The starting design is a 92-residue helical minibinder that lays its second helix across a largely hydrophobic face of its target, a signal transduction protein with CBS domains from Pseudonocardia. Every structure here is a prediction and every statement about binding is inferred from one, with nothing measured.

Target sequence: MDDVQTDAVTGVVLTAADVMSSPVVTVRADTPIAPAAALLASHGFTAAPVLGRDGNVVGMVTEADLVRGRFSSDAAEATTAVLVDDVMTPPPAALCPDDDLADVAAAMVASDVRSVPIMDGAELVGVVTWRDLLRVVARHERTPEQVRRRRGLRA

Starting design: SSFIDEYIEYFEDSDRGLMLALFLIIVYLNRNNLSERARKRIDKQLEKMEEKEKKKKKKKKKKPIDFKEIAENEEFIKKLAKLVIKKEEKEQ

In silico complex, binder last:
């Protein structure tokens, strides 16, 4: 049984696919902000990808976006629901499963976001968060096998 | 030694500082395996960070952080990693 920590990484680079969360919790753009906030809170998420009518990713929404949207509504406008579409931001630069982790980190810094969607063509296949990056660094993970071991996945 | 300790404070006190630390650490760890496209994107991001720091430090009359220099400094990266690890331990 091999208990040795593998610190040396030769020719292997962690990718978005290696660290991303899947399956992804999403919200629809036409969801009112109150139900969307409840969904994020029930999962303990601070952000989620937003899907349009065709199932494509059209944005990202955070708890902060949803809170701001509720303060922008007043009681006189209660009959008109503020939607996720009204408060979401455009998605950060397109990232795919094969992008290396440095590209993911760069995208987060460039757009000042804590989460990025991972797209395989038009299909949303995962989300990488800055906490995923934090875990990789904090736990000295250098290979896909090490990440799978932490997550309880078997190679 | 004291110069490294001064720059570490920039990263300690905010969620953005920790995000920047993670970015620098990951770039360092992957430095030998970056694609040309990834390297160009990373260099552009470092230049943007340095530009913002020059404007902020100039207004406050402080020396700006040289992000390209610290991104390649192994001693500094090790200190950033310790900061990040301490943060993860608190969140467990």
């Amino acid at each position: 049984m091999d208990d040795v920590q593998t610190d040396a990484v030769t020719g292997v680079v962690l990718t978005a696919a290696d660290v991303m969360s899947s399956p992804v919790v999403t919200v629809r753009a036409d969801t009112p902000i109150a139900p969307a906030a409840a969904l994020l809170a029930s999962h303990g998420f601070t952000a989620a990808p937003v899907l349009g009518r065709d199932g494509n990713v059209v944005g990202m929404v955070t708890e902060a976006d949803l809170v701001r949207g509720r303060f922008s509504s007043d009681a006189a406008e209660a009959t008109t629901a503020v939607l996720v579409d009204d408060v979401m931001t455009p998605p950060p630069a397109a990232l795919c499963p094969d992008d290396d982790l440095a590209d993911v980190a760069a995208a987060m810094v460039a757009s000042d976001v804590r989460s990025v969607p991972i797209m395989d063509g038009a299909e949303l296949v995962g989300v990488v968060t800055w906490r995923d990056l934090l875990r990789v660094v904090a736990r000295h993970e250098r290979t896909p096998e090490q990440v799978r071991r932490r997550r309880g996945l078997r190679a | 030694s004291s110069f490294i300790d001064e720059y570490i404070e920039y990263f300690e006190d905010s969620d953005r500082g920790l995000m920047l630390a993670l970015f620098l650490i990951i770039v360092y760890l992957n430095r030998n395996n970056l694609s040309e496209r990834a390297r160009k994107r990373i260099d552009k991001q470092l230049e943007k960070m340095e530009e913002k720091e020059k404007k902020k430090k100039k207004k406050k009359k402080k020396k700006p952080i040289d992000f390209k220099e610290i991104a390649e400094n192994e001693e500094f990266i090790k200190k950033l990693a310790k900061l990040v690890i301490k943060k993860e331990e608190k969140e467990q």

On binder helix 2, M19, L20 and F23 cover the target helix that carries A105, A106, M108 and V109. Binder L18, L22 and I25 face a second target helix, bearing W130, L133, L134 and V137, and I26 spans the two. Binder helix 3 flanks the first target helix, and helix 5 flanks the second. Salt bridges line the rim, including binder R16 with target D112 and binder R41 with target D103.

Each mutant is built on and compared with the template, meaning the best design so far. All mutations are in the binder, and residues numbered above 92 always belong to the target.

The mutant combining L20V and F23G in helix 2 with E88Q in helix 5 is predicted to bind far more weakly. It has no reliable docked position, so only the old contacts can be read. L20 rests on target V109, F23 covers A105, A106 and V109, and E88 pairs with R139. Glycine removes the whole aromatic side chain and tends to destabilize helices, making F23G the likeliest cause, though it is not tested alone.

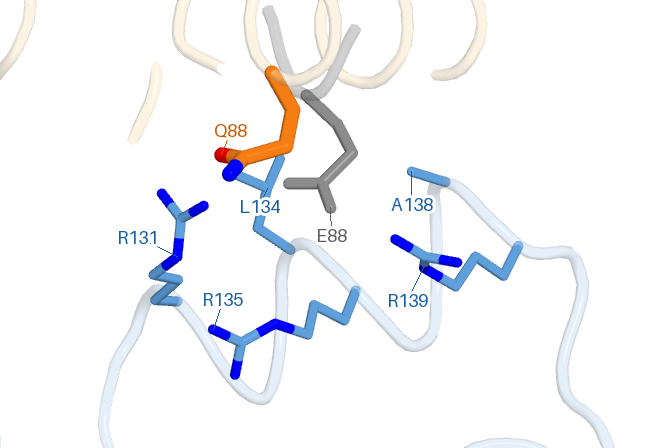
E88Q near target L134, A138 and R139, with the mutant laid onto the template's pose; in close-ups the old side chain is gray, the new one orange and target residues blue. Each close-up shows one of several predicted models, with close polar atoms joined by dashes; some don't hold up in repeat predictions, and the text doesn't count them.

Q45I, in helix 3, is predicted to impair binding. Glutamine lies against target V109 and A110, whereas isoleucine meets A106 and V109. The binder shifts, and helix 5 loses contacts with target L134, V137 and A138. The rigid, beta-branched side chain may suit its own nonpolar patch at the expense of the fit elsewhere.

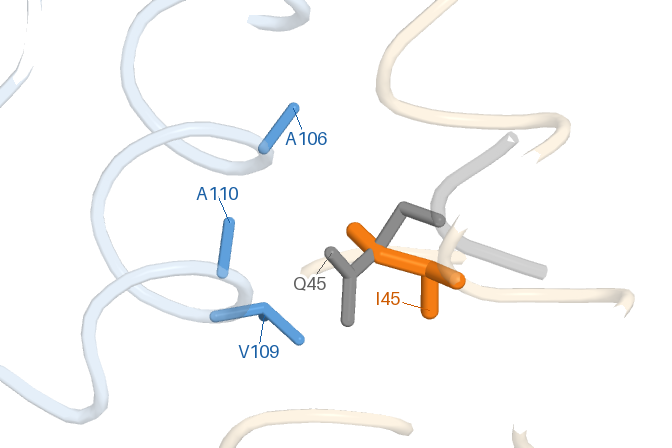
Q45I beside target A106, V109 and A110.

With L20F and L22Y in helix 2 and L34A in the following loop, the binder is far less likely to bind, by the model. No dependable pose emerges. L22 normally nestles among target W130, L133, L134 and V137, where tyrosine may be too bulky and its hydroxyl hard to bury. Phenylalanine could also crowd V109, while L34 only grazes the target to begin with.

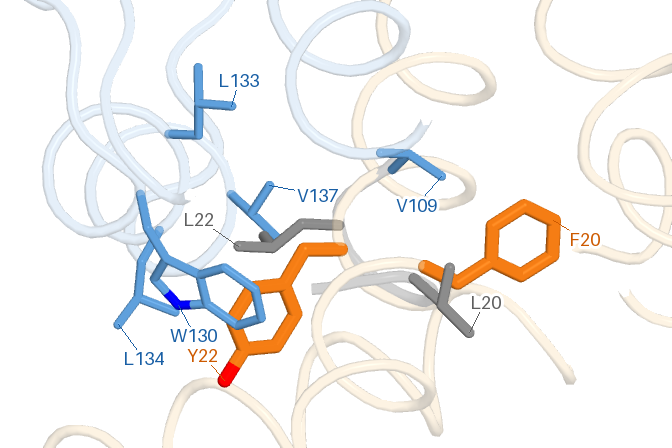
L22Y and L20F with target V109, W130, L133, L134 and V137.

L22E, Q45E and E88I together are predicted to impair binding severely. Again the model cannot place the binder with confidence. Glutamate at 22 would bury a charge in the hydrophobic patch that leucine fills, which is probably costly. The other mutations put a charge beside target V109 and A110 and remove the partner of R139, so they may contribute.

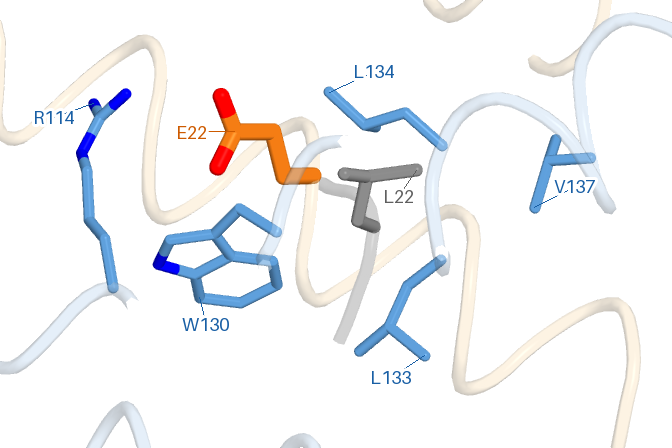
L22E among target W130, L133, L134 and V137, with R114 nearby.

A38S, in helix 3, is predicted to improve binding. Alanine hardly reaches target D103, but serine donates a hydrogen bond to it. A small hydroxyl seems well suited to this acidic edge, adding a polar contact with little extra bulk. The mutant becomes the template.

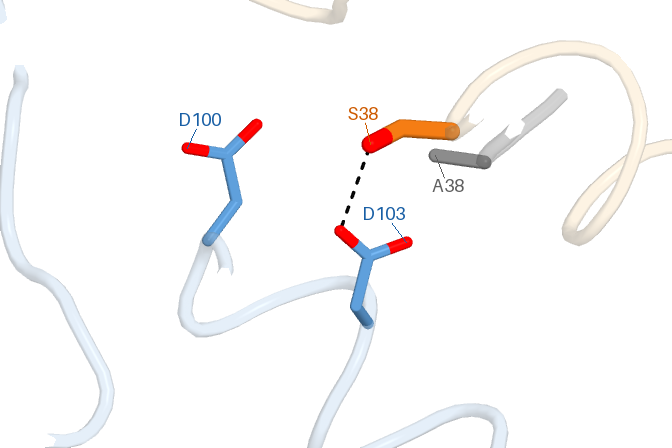
A38S next to target D100 and D103.

Combining I26V, S38K and E88W gives a mutant predicted to bind more weakly. In helix 2, the shorter valine keeps target L101 and A102 but no longer reaches L133 and V137. Lysine trades serine's hydrogen bond for a salt bridge with D100, and tryptophan touches L134 much as glutamate does. The binder shifts and loses its R16 salt bridge. Underfilling the space between the target helices is one plausible cause.

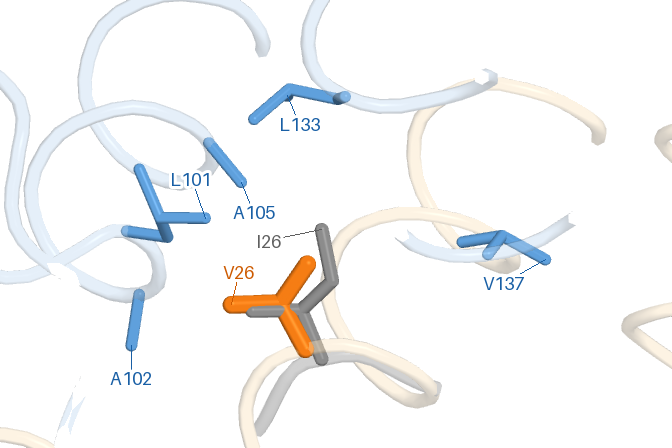
I26V between target L101, A102, L133 and V137.

A mutant carrying R16Q, M19L and K61G is predicted to bind more tightly. In the loop before helix 2, glutamine replaces arginine's salt bridge to target D112 with a hydrogen bond. On the helix, leucine keeps methionine's contacts with M108 and V109 but not R114. Loop position 61 makes no lasting contact with either side chain. The contacts do not explain the gain, and all three mutations pass into the template.

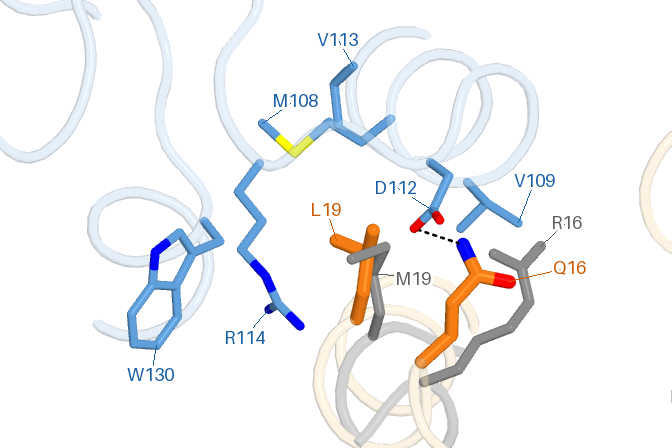
M19L and R16Q near target M108, V109, D112 and R114.

L29N, late in helix 2, leaves predicted binding about the same. Leucine leans on target H140, and asparagine on R142 instead. This polar margin apparently does not require a hydrophobic partner. The template keeps L29.

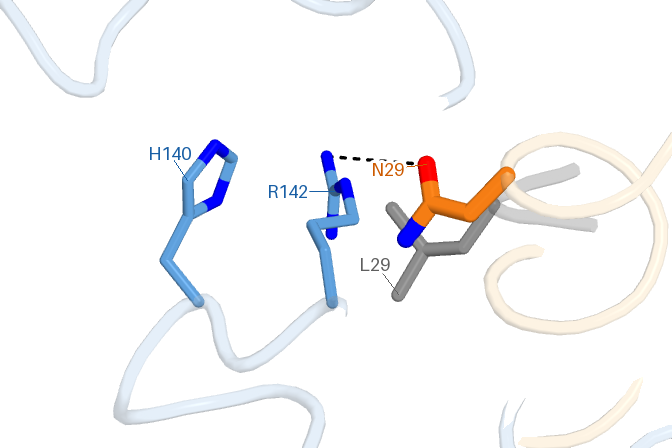
L29N beside target H140 and R142.

N30T in helix 2, with I85L and E88G in helix 5, makes the binder more likely to bind, by the model. Threonine gives up a hydrogen bond to target D100 and touches target L14, while binder S35 and S38 pick up contacts with D100. Leucine at 85 retains V137, A138 and E141 and adds L134, which position 88 all but releases. Better hydrophobic packing may help, but no single mutation can be credited. This is the new template.

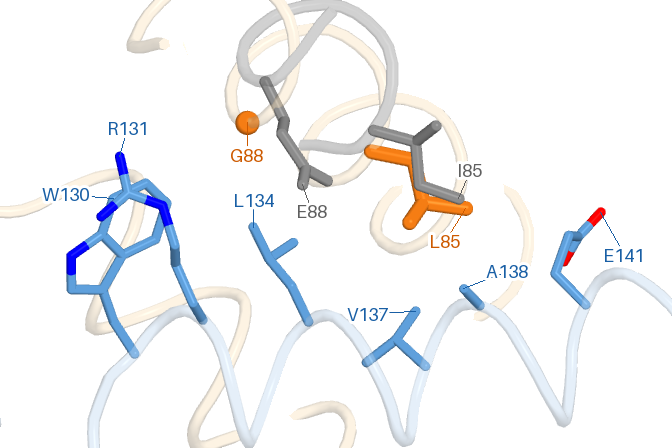
I85L and E88G along target L134, V137, A138 and E141.

The mutant with L18P in helix 2 and N33S and L34M in the loop after it is predicted to bind about as well as the template. Proline loses leucine's contact with target W130, and serine and methionine only brush the surface around target V13 and D100. Proline may be tolerated because it falls near the start of the helix, where it disrupts backbone hydrogen bonding least. None of these is kept.

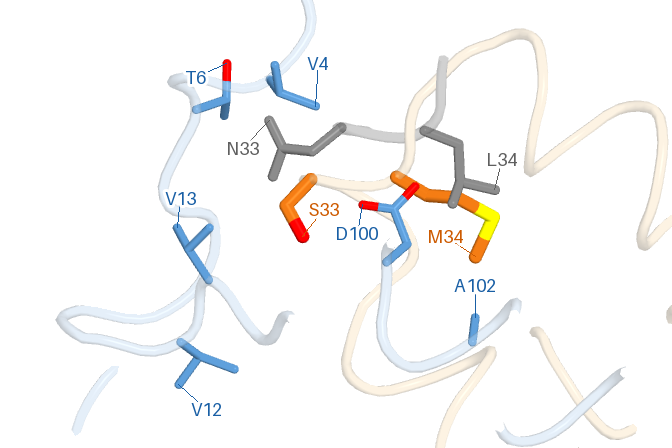
N33S and L34M near target V13, D100 and A102.

Q16M, L22Y and L34F in combination are predicted to weaken binding greatly. The model finds no convincing complex. Methionine cannot make the hydrogen bond from Q16 to the backbone of target V109, and phenylalanine puts a ring beside D100. Tyrosine again replaces the leucine against L133 and L134. Its presence in two heavily impaired mutants suggests a poor fit, although other mutations accompany it in both.

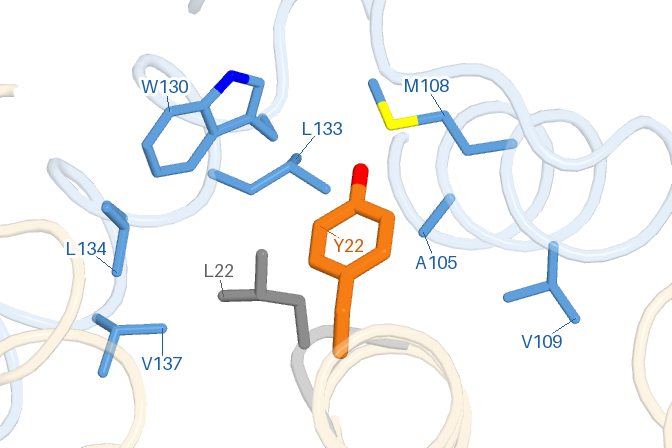
L22Y near target W130, L133, L134 and V137, with the mutant laid onto the template's pose.

With L19Y, L34V and helix 5's K78V, the binder is predicted to bind much more weakly. It moves to a different position, where Y19 has no stable contact in place of leucine's with target M108 and R114. V34 meets A102 instead of D100, and V78 touches A138 and H140, ending lysine's unfavorable approach to R148. Binder Q16 and L22 also lose contacts. Tyrosine may be too large for the site at 19, and relieving the charge repulsion does not compensate.

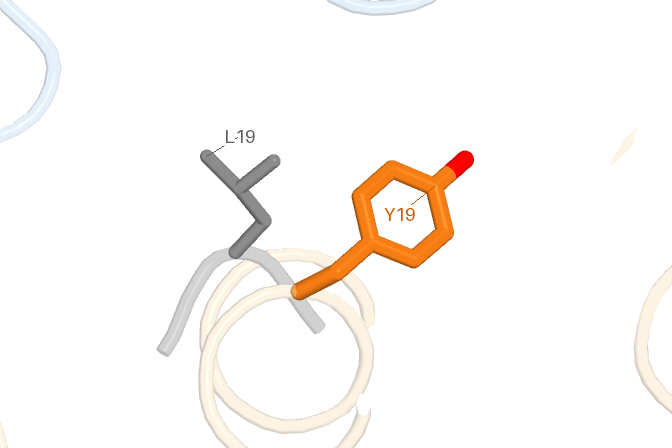
L19Y with the template laid onto the mutant's pose, where no target residue is near enough to draw.

R31K, R41K and E91M make little difference to predicted binding. Neither lysine holds the target, so helix 2's contact with target V4 and helix 3's salt bridge with D103 disappear. In helix 5, methionine swaps a salt bridge with R114 for packing against W130. These rim contacts seem replaceable, and the template is unchanged.

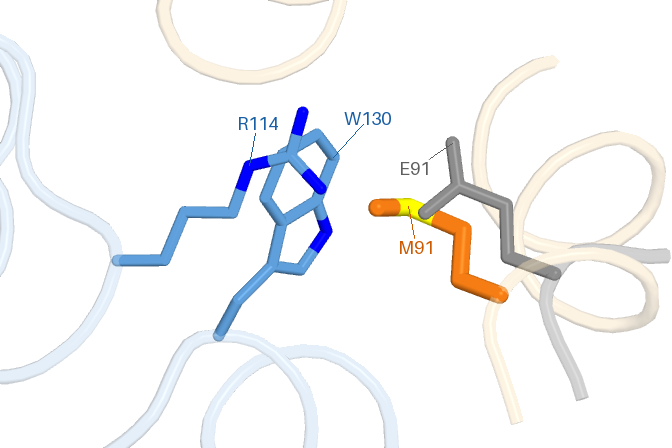
E91M beside target R114 and W130.

The combination of I26L, Q45F and E91Y is about as likely to bind as the template, by the model. Leucine touches target L133 in place of L101, A102 and V136. Phenylalanine extends glutamine's A110 contact to A106 and V109, and tyrosine leaves R114 for W130. Since a ring fits at 45, the earlier result with isoleucine may reflect shape more than hydrophobicity. These mutations are not carried forward.

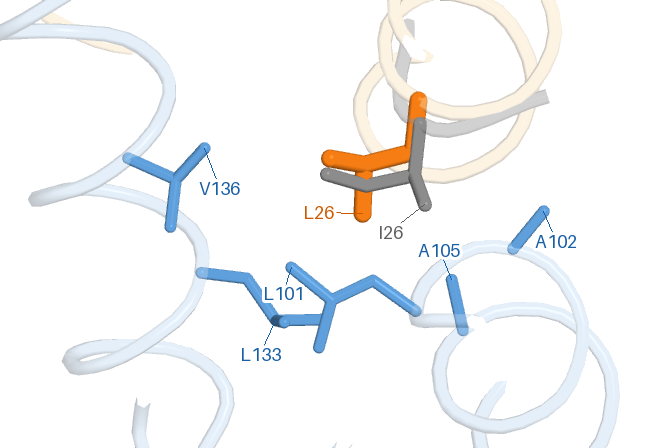
I26L among target L101, A102, L133 and V136.

L22M, L34R and helix 5's A81R leave predicted binding essentially level. Methionine keeps target L133 and L134 and adds W130 and V137, consistent with this site accepting a flexible, nonpolar chain. R34 lies against D100 as leucine does. Where alanine scarcely reaches the target, R81 forms a salt bridge with E141 and hydrogen bonds to the backbone of V137 and A138. Neighboring binder V84 and L85 lose contacts, perhaps offsetting this, and the template stands.

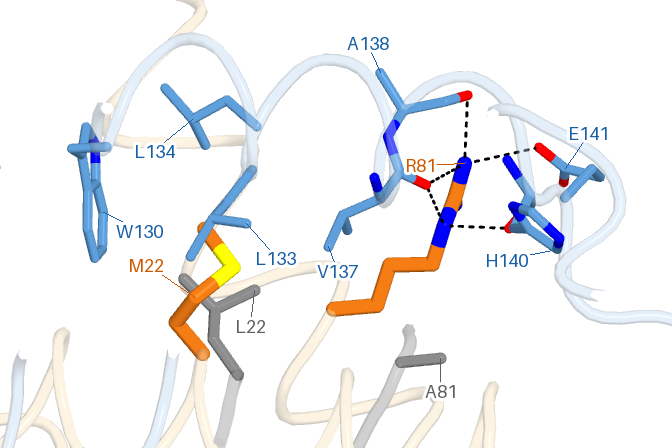
L22M and A81R along target W130, L133, L134, V137, A138 and E141.

R41Q, Q45A and E91R are predicted neither to improve nor to impair binding. Helix 3 loses its salt bridge with target D103 and its contact with A110, while R91 lies against W130 instead of pairing with R114. That even a charge reversal is tolerated suggests position 91 contributes little specificity. The template is retained.

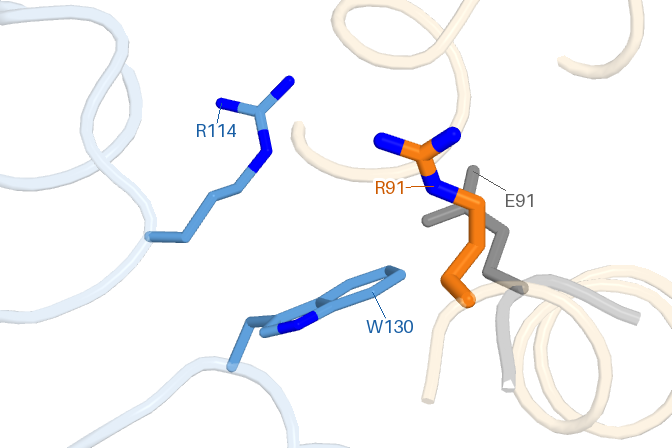
E91R beside target R114 and W130.

A mutant with L20A and L29M in helix 2 and M49N in helix 3 shows no clear change in predicted binding. Alanine and asparagine largely withdraw from target V109, while methionine at 29 keeps H140 and adds V136. Position 20 apparently needs little bulk, which strengthens the suspicion that F23G, more than L20V, harms the first mutant. These mutations are left out.

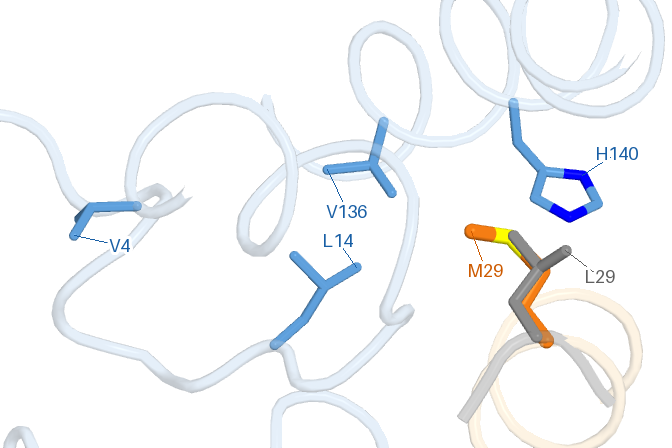
L29M near target V136 and H140.

The best design overall carries R16Q, M19L, N30T, A38S, K61G, I85L and E88G. It is predicted to bind far more tightly than the starting design, with a confidently modelled interface.

Final design: SSFIDEYIEYFEDSDQGLLLALFLIIVYLTRNNLSERSRKRIDKQLEKMEEKEKKKKKKKGKKPIDFKEIAENEEFIKKLAKLVLKKGEKEQ

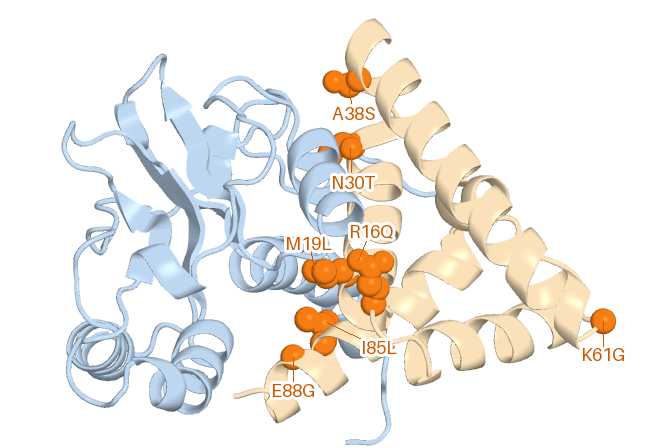
The whole final complex, with the target pale blue, the binder pale orange and side chains that differ from the start shown as orange spheres.

For this target, the predictions favor a closely fitted hydrophobic core on binder helix 2. That means leucine at 19 against target M108, leucine or methionine at 22 against L133 and L134, phenylalanine at 23 over A105, A106 and V109, and isoleucine or leucine at 26 between the target helices. Leucine at 85 extends this core across L134, V137 and A138. At the rim, the favored design uses neutral hydrogen-bond donors, with serine at 38 for target D100 and D103 and glutamine at 16 near V109 and D112. Serine 38 is the only gain shown by a single mutation.

Binder positions 18, 29, 41 and 91 appear permissive, and extra rim salt bridges bring no dependable predicted benefit. The predictions argue against isoleucine at 45 and, on the evidence of combined mutations only, against tyrosine at 19 or 22, a buried charge at 22, glycine at 23 and valine at 26.